The target is the CheY-like receiver domain of a Desulfovibrionaceae response regulator, a protein that also contains AAA-type ATPase and DNA-binding domains. The site is a stretch of helical surface and the loops beside it, and the binder is a 66-residue minibinder with two helices. All structures and binding effects described here are computed, with none measured at the bench.

Target sequence: MIPARVMIVEDEAITAMATGAMLKRLGHQVLAAVGSGQEAINAFRRQRPDLVLMDIRLDGDLDGIETAKLLRRDSDVPVVFVSAYVDNGTRNRAAEAKPFDFLPKPLDEYDLQALLNRLLPEASR

Starting binder: GREAIRQLKEIEEALKKTFFALWDIYHNSKEVSEKQKETLEDMTLDTYKALMRAKQIREDLERRLQ

Structure prediction before any mutation:
Amino acid sequence: MIPARVMIVEDEAITAMATGAMLKRLGHQVLAAVGSGQEAINAFRRQRPDLVLMDIRLDGDLDGIETAKLLRRDSDVPVVFVSAYVDNGTRNRAAEAKPFDFLPKPLDEYDLQALLNRLLPEASR
Amino acid sequence: GREAIRQLKEIEEALKKTFFALWDIYHNSKEVSEKQKETLEDMTLDTYKALMRAKQIREDLERRLQ
């Protein structure tokens, strides 16, 4: 298995820490864990991840949906939205960013492994 | 009601403290075995799940009171 390099965009520290722990236990790398859309853009410019796990709701000027649109303007990076509860309007906005997938909160290791296997089939064999 | 919301907020704070304590033991203790580390990691992730579930219930209740 070749480790995927994953960027976590999540402003709640415990969620970011738990997500990173699950990724590492599954054999993958946390490339960056950032708490805002602007930090995500900055980290993305420094080093391109194989996957972005993007919380739909981020504090600050730039929410997760708009952040994803900006990252994908200049790249084909797969973005997976992570959400607890969203209304239909927010879900429709998120779909406009053409995400690779949606995952519910709390993240489950099984769902995360299944996601990564679909995304990186060469690595998983 | 509002009493349950208050109780859930208290539970969430206790779970956050528990998460950080387990995290610290897992990463920093020199006294635990590798098997004990596996258990601590499981406990840490279970605490995270409990916290998120408690938060979800509280948020659902808050929405219903709107």

The site runs from Ile14 to Arg25 on the target's helix and includes Lys105 to Asp108 on a neighboring loop. Each mutant is compared with the parent, the best design up to that point, beginning with the starting binder.

## Mutant 1: M52L

M52L is predicted to be deleterious. Met52, on the binder's second helix, lies against target Lys105 and Pro106, whereas leucine touches only Pro106. The branched side chain probably lacks the reach to cover both loop residues, and the parent keeps methionine.

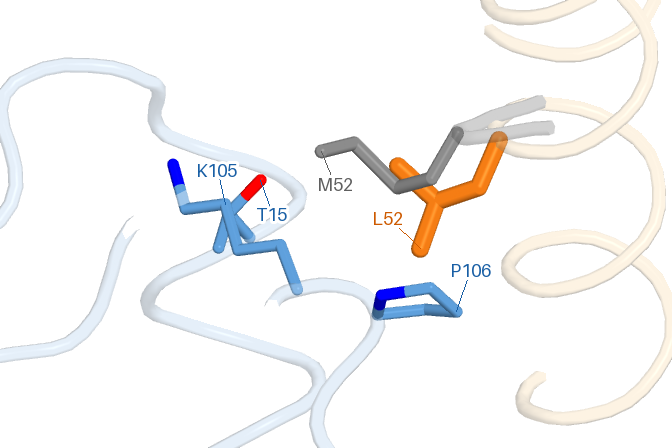
M52L beside target Thr15, Lys105 and Pro106, with the old side chain in gray, the new one in orange and target residues in blue. Dashes in these pictures mark polar contacts in a single prediction; the discussion ignores those that don't recur across predictions.

## Mutant 2: F19I+W23F+D42E

With F19I+W23F+D42E, predicted affinity falls sharply. On the binder's first helix, Ile19 keeps target Ile14 and Met17 but loses Ala18, while Phe23 still meets target Met17. On the second, Glu42 only grazes target Arg25, where Asp42 forms a salt bridge. Among other shifts, binder Glu41 also loses its bridge to that arginine. No single edit can be blamed, and none is kept.

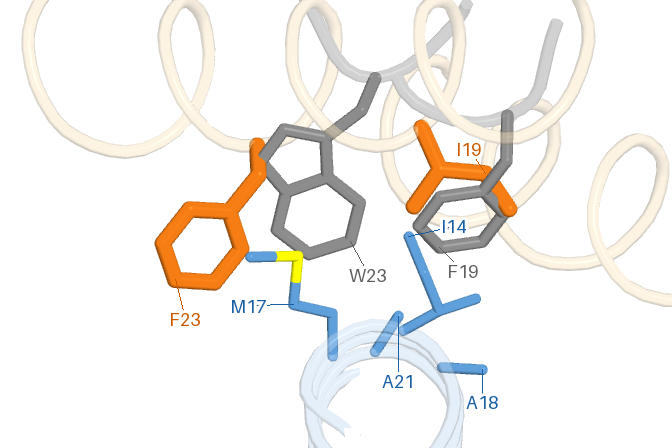
F19I+W23F with target Ile14, Met17, Ala18 and Ala21.

## Mutant 3: W23L

W23L is predicted to be strongly deleterious. In the parent, Trp23 rests on target Met17. The mutant cannot be placed reliably on the target, so the loss of the broad indole surface is only a plausible explanation.

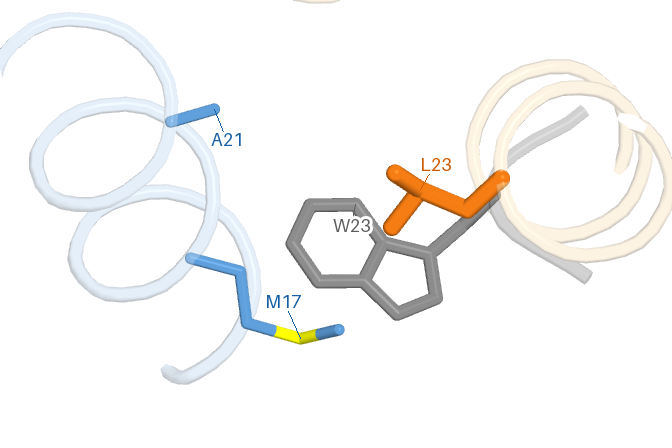
W23L with target Met17 and Ala21.

## Mutant 4: Y48T

Predicted affinity falls steeply with Y48T. Tyr48, on the binder's second helix, spans target Thr15, Ala18 and Pro106, linking the helix and loop parts of the site. Threonine is probably too short to do this, although the mutant gives no dependable model of the complex to inspect.

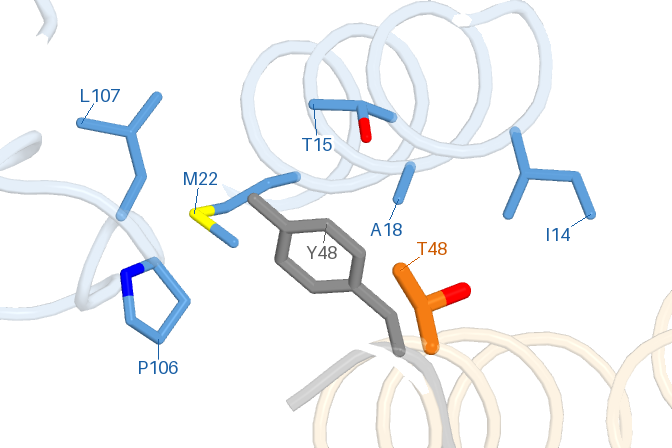
Y48T with target Ile14, Thr15, Ala18, Met22, Pro106 and Leu107.

## Mutant 5: F20G

F20G brings a large fall in predicted affinity. The ring of binder Phe20 covers target Ile14 and Met17, and glycine makes no lasting contact in its place. Besides removing hydrophobic packing, glycine may destabilize the first helix. The starting binder remains the parent.

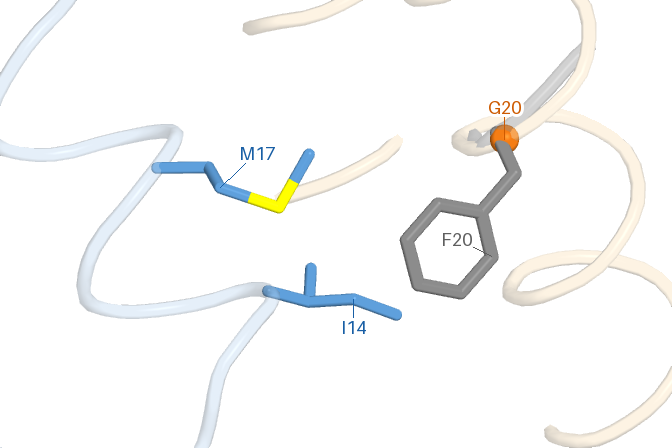
F20G with target Ile14 and Met17.

## Mutant 6: K16R+V32L+E41V

With K16R+V32L+E41V, predicted affinity rises. Arg16, on the binder's first helix, keeps lysine's contact with target Ile14 and adds a salt bridge to target Glu12. Position 32, in the binder's loop, stays out of the interface. Binder Val41 gives up glutamate's salt bridge to target Arg25 but still leans on that residue, and binder Lys49 gains a bridge to target Asp108.

A nonpolar side chain may suit the aliphatic stem of the target's arginine, but this mutant cannot separate the three effects. It becomes the parent.

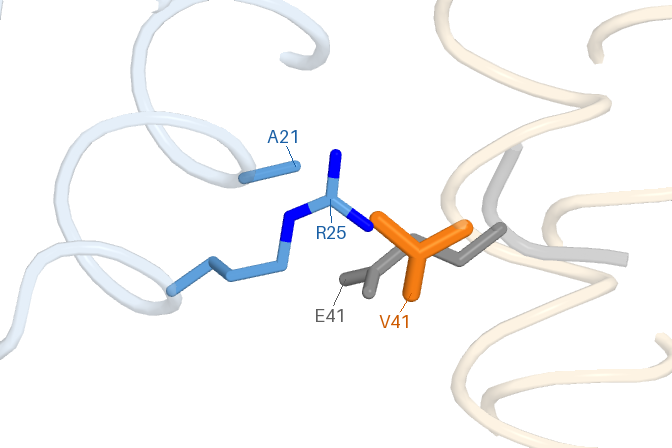
E41V with target Ala21 and Arg25.

## Mutant 7: W23L

On the new parent, W23L is predicted to be deleterious. Leucine still touches target Met17, presumably covering less of it than tryptophan does. Two contacts disappear elsewhere: a hydrogen bond from binder Tyr48 to the backbone of target Leu107, and the bridge from binder Lys49 to target Asp108. Tryptophan stays.

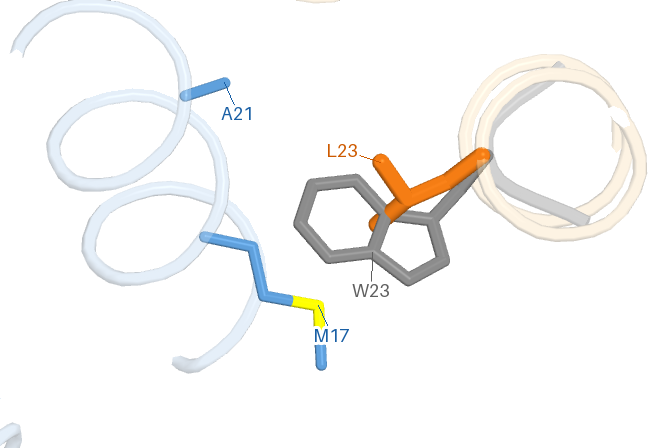
W23L with target Met17 and Ala21.

## Mutant 8: R16K

The reversion R16K is predicted to be neutral. Lysine retains the contact with target Ile14 and loses the bridge to Glu12, which therefore seems to contribute little. The links to target Leu107 and Asp108 also vanish without evident cost, suggesting that the penalty in mutant 7 comes mainly from losing tryptophan itself. The parent keeps Arg16.

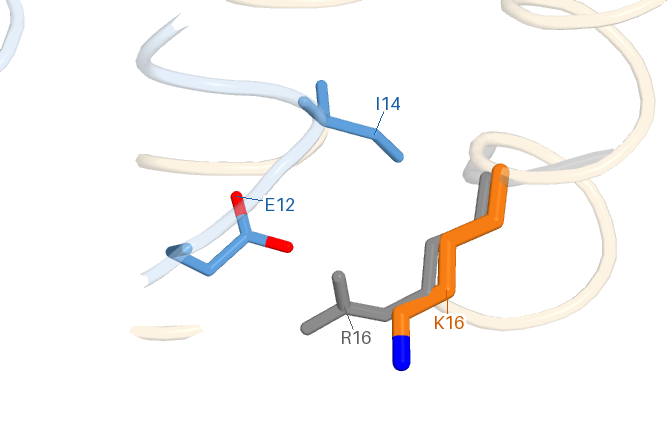
R16K with target Glu12 and Ile14.

## Mutant 9: Y48T

Predicted affinity falls when Y48T is made on this parent. Threonine touches target Ile14 and Ala18 but gives up tyrosine's contacts with Thr15 and Pro106 and its hydrogen bond to Leu107. Binder Phe19 also slips off target Ala18. The small side chain appears to reach the target's helix while missing its loop, and the edit is dropped.

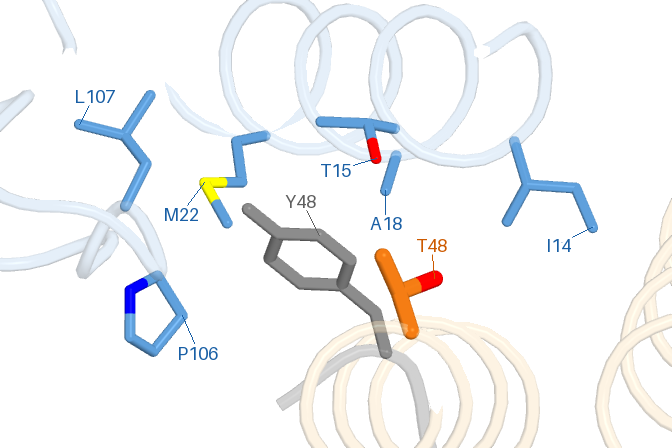
Y48T with target Ile14, Thr15, Ala18, Met22, Pro106 and Leu107.

## Mutant 10: F19H

F19H is predicted to be highly deleterious. Binder Phe19 sits against target Ile14, Met17 and Ala18, and histidine retains only Ile14. A smaller, more polar ring is probably a poor match for this hydrophobic patch. A new contact between binder Trp23 and target Ala21 does not compensate, so phenylalanine stays.

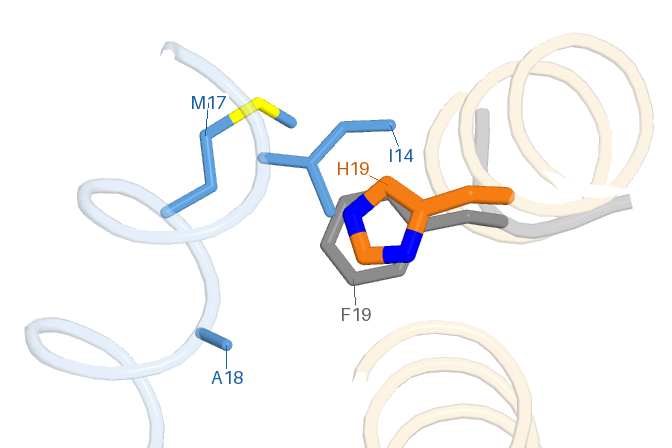
F19H with target Ile14, Met17 and Ala18.

## Mutant 11: Y48N

With Y48N, predicted affinity falls. Asparagine meets target Ile14, Thr15 and Ala18 and hydrogen-bonds to Thr15, but like threonine it loses Pro106 and Leu107. The binder also trades its bridge to target Asp108 for one from its Lys55 to target Glu12. The new polar contacts apparently cannot replace a ring that reaches the loop, and the parent is unchanged.

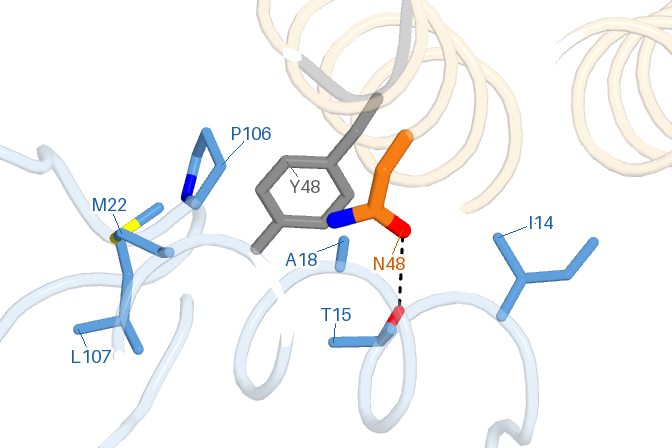
Y48N with target Ile14, Thr15, Ala18, Met22, Pro106 and Leu107.

## Mutant 12: W23M

W23M is predicted to be deleterious and is not kept. Methionine preserves the contact with target Met17, and binder Tyr48 gains target Met22, while the links to target Leu107 and Asp108 are lost. Since neither leucine nor methionine matches tryptophan, position 23 seems to need a large, flat surface as well as hydrophobicity.

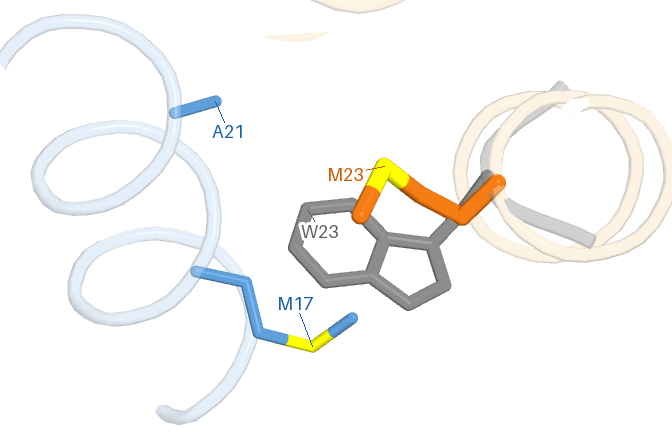
W23M with target Met17 and Ala21.

## Mutant 13: V41L

V41L is predicted to be beneficial. Both valine and leucine lie against target Arg25, while elsewhere binder Trp23 gains target Ala21 and binder Phe19 loses target Ala18. These contacts do not clearly explain the gain, though the longer leucine may fit the arginine's stem more closely. This mutant becomes the parent.

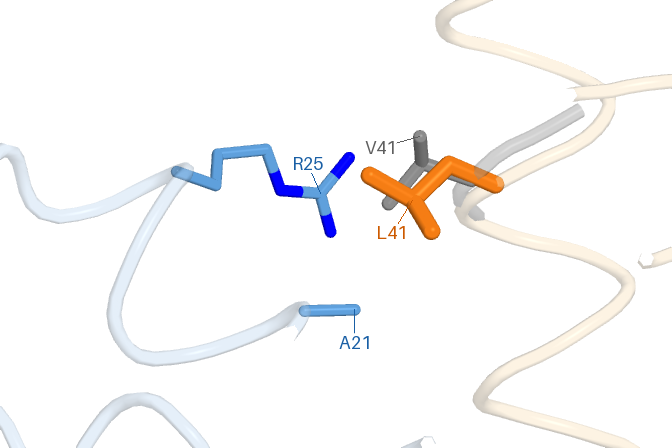
V41L with target Ala21 and Arg25.

## Mutant 14: M52E

Predicted affinity rises with M52E. In this parent Met52 touches only target Pro106, whereas glutamate lies along both Lys105 and Pro106. Binder Phe19 regains target Ala18, and binder Glu59 forms a salt bridge with target Arg57.

Unlike the leucine tried earlier, glutamate combines reach with a negative charge that may suit the nearby lysine, although the model shows no salt bridge between them. The edit is carried forward.

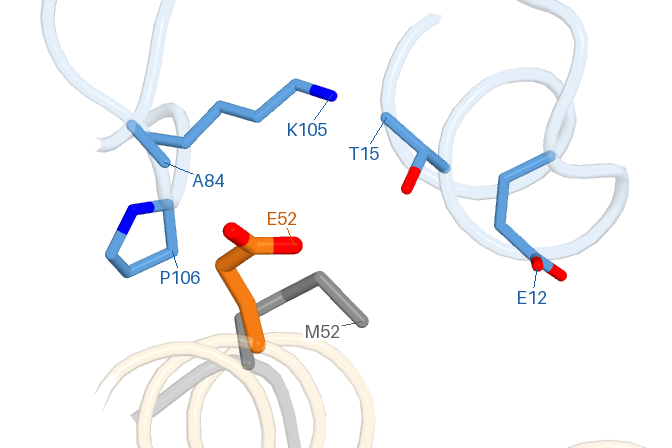
M52E with target Glu12, Thr15, Ala84, Lys105 and Pro106.

## Mutant 15: R63V

R63V leaves predicted affinity essentially unchanged. Arg63, near the end of the binder's second helix, rests on target Tyr85. Valine makes no persistent contact, and the bridge from binder Glu59 to target Arg57 is lost too. These peripheral contacts seem dispensable, but the edit offers no gain and is not kept.

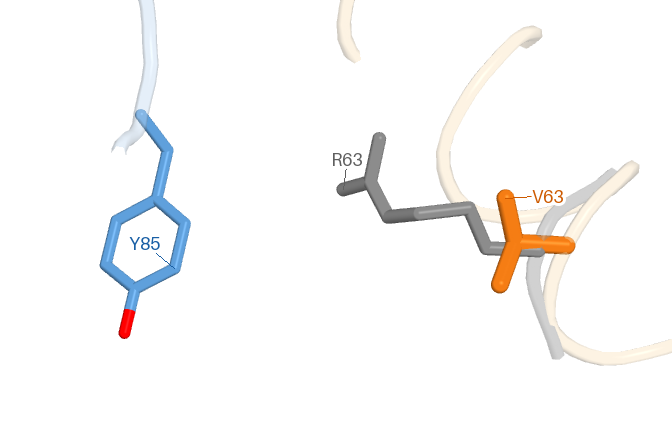
R63V with target Tyr85.

## Mutant 16: F20Y

F20Y is predicted to be neutral. Tyrosine covers target Ile14 and Met17 just as phenylalanine does. Together with F20G, this suggests that the ring does the work and the hydroxyl is simply tolerated. The parent keeps Phe20.

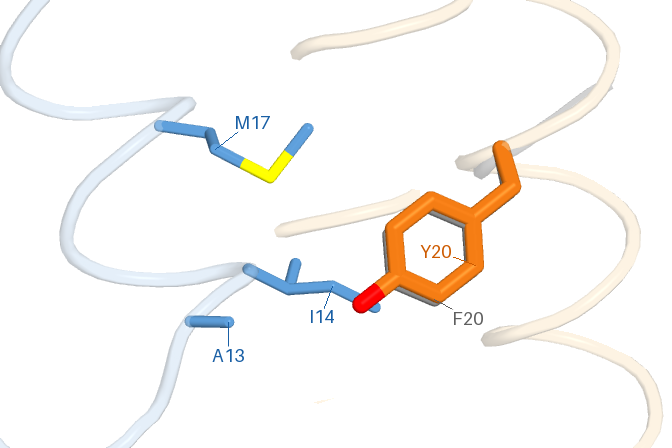
F20Y with target Ala13, Ile14 and Met17.

## The best design

The best design carries K16R+V32L+E41L+M52E relative to the starting binder. Its predicted affinity is far higher, and its interface is modelled with confidence.

Final binder: GREAIRQLKEIEEALRKTFFALWDIYHNSKELSEKQKETLLDMTLDTYKALERAKQIREDLERRLQ

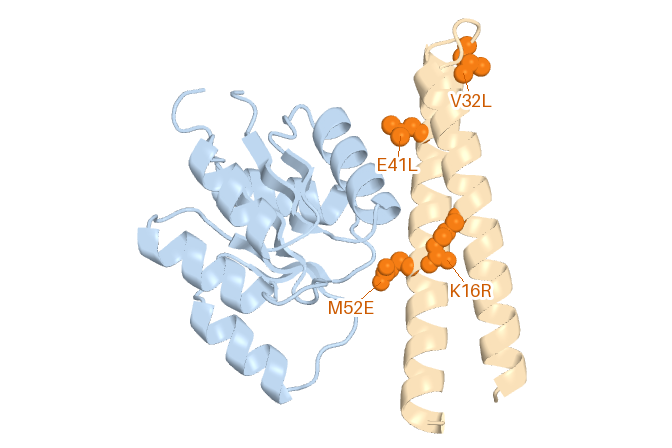
The final complex, with the target in pale blue, the binder in pale orange and side chains that differ from the start as orange spheres.

## What the predictions favor

The predictions favor an aromatic cluster over the target's hydrophobic Ile14, Met17 and Ala18: phenylalanine at binder position 19, phenylalanine or tyrosine at 20, and tryptophan at 23. Tyrosine at 48 extends the interface from the target's helix to its loop at Pro106 and Leu107.

Around this core, leucine is the preferred residue tried at binder position 41, against target Arg25, while binder Asp42 supplies a salt bridge to the same arginine. Glutamate is preferred at 52, beside target Lys105 and Pro106. Positions 16 and 63 tolerate the alternatives tried, and the bridges to target Glu12, Arg57 and Asp108 can be lost at little predicted cost.

The changes to avoid are histidine at 19, glycine at 20, aliphatic replacements at 23, short polar side chains at 48 and leucine at 52.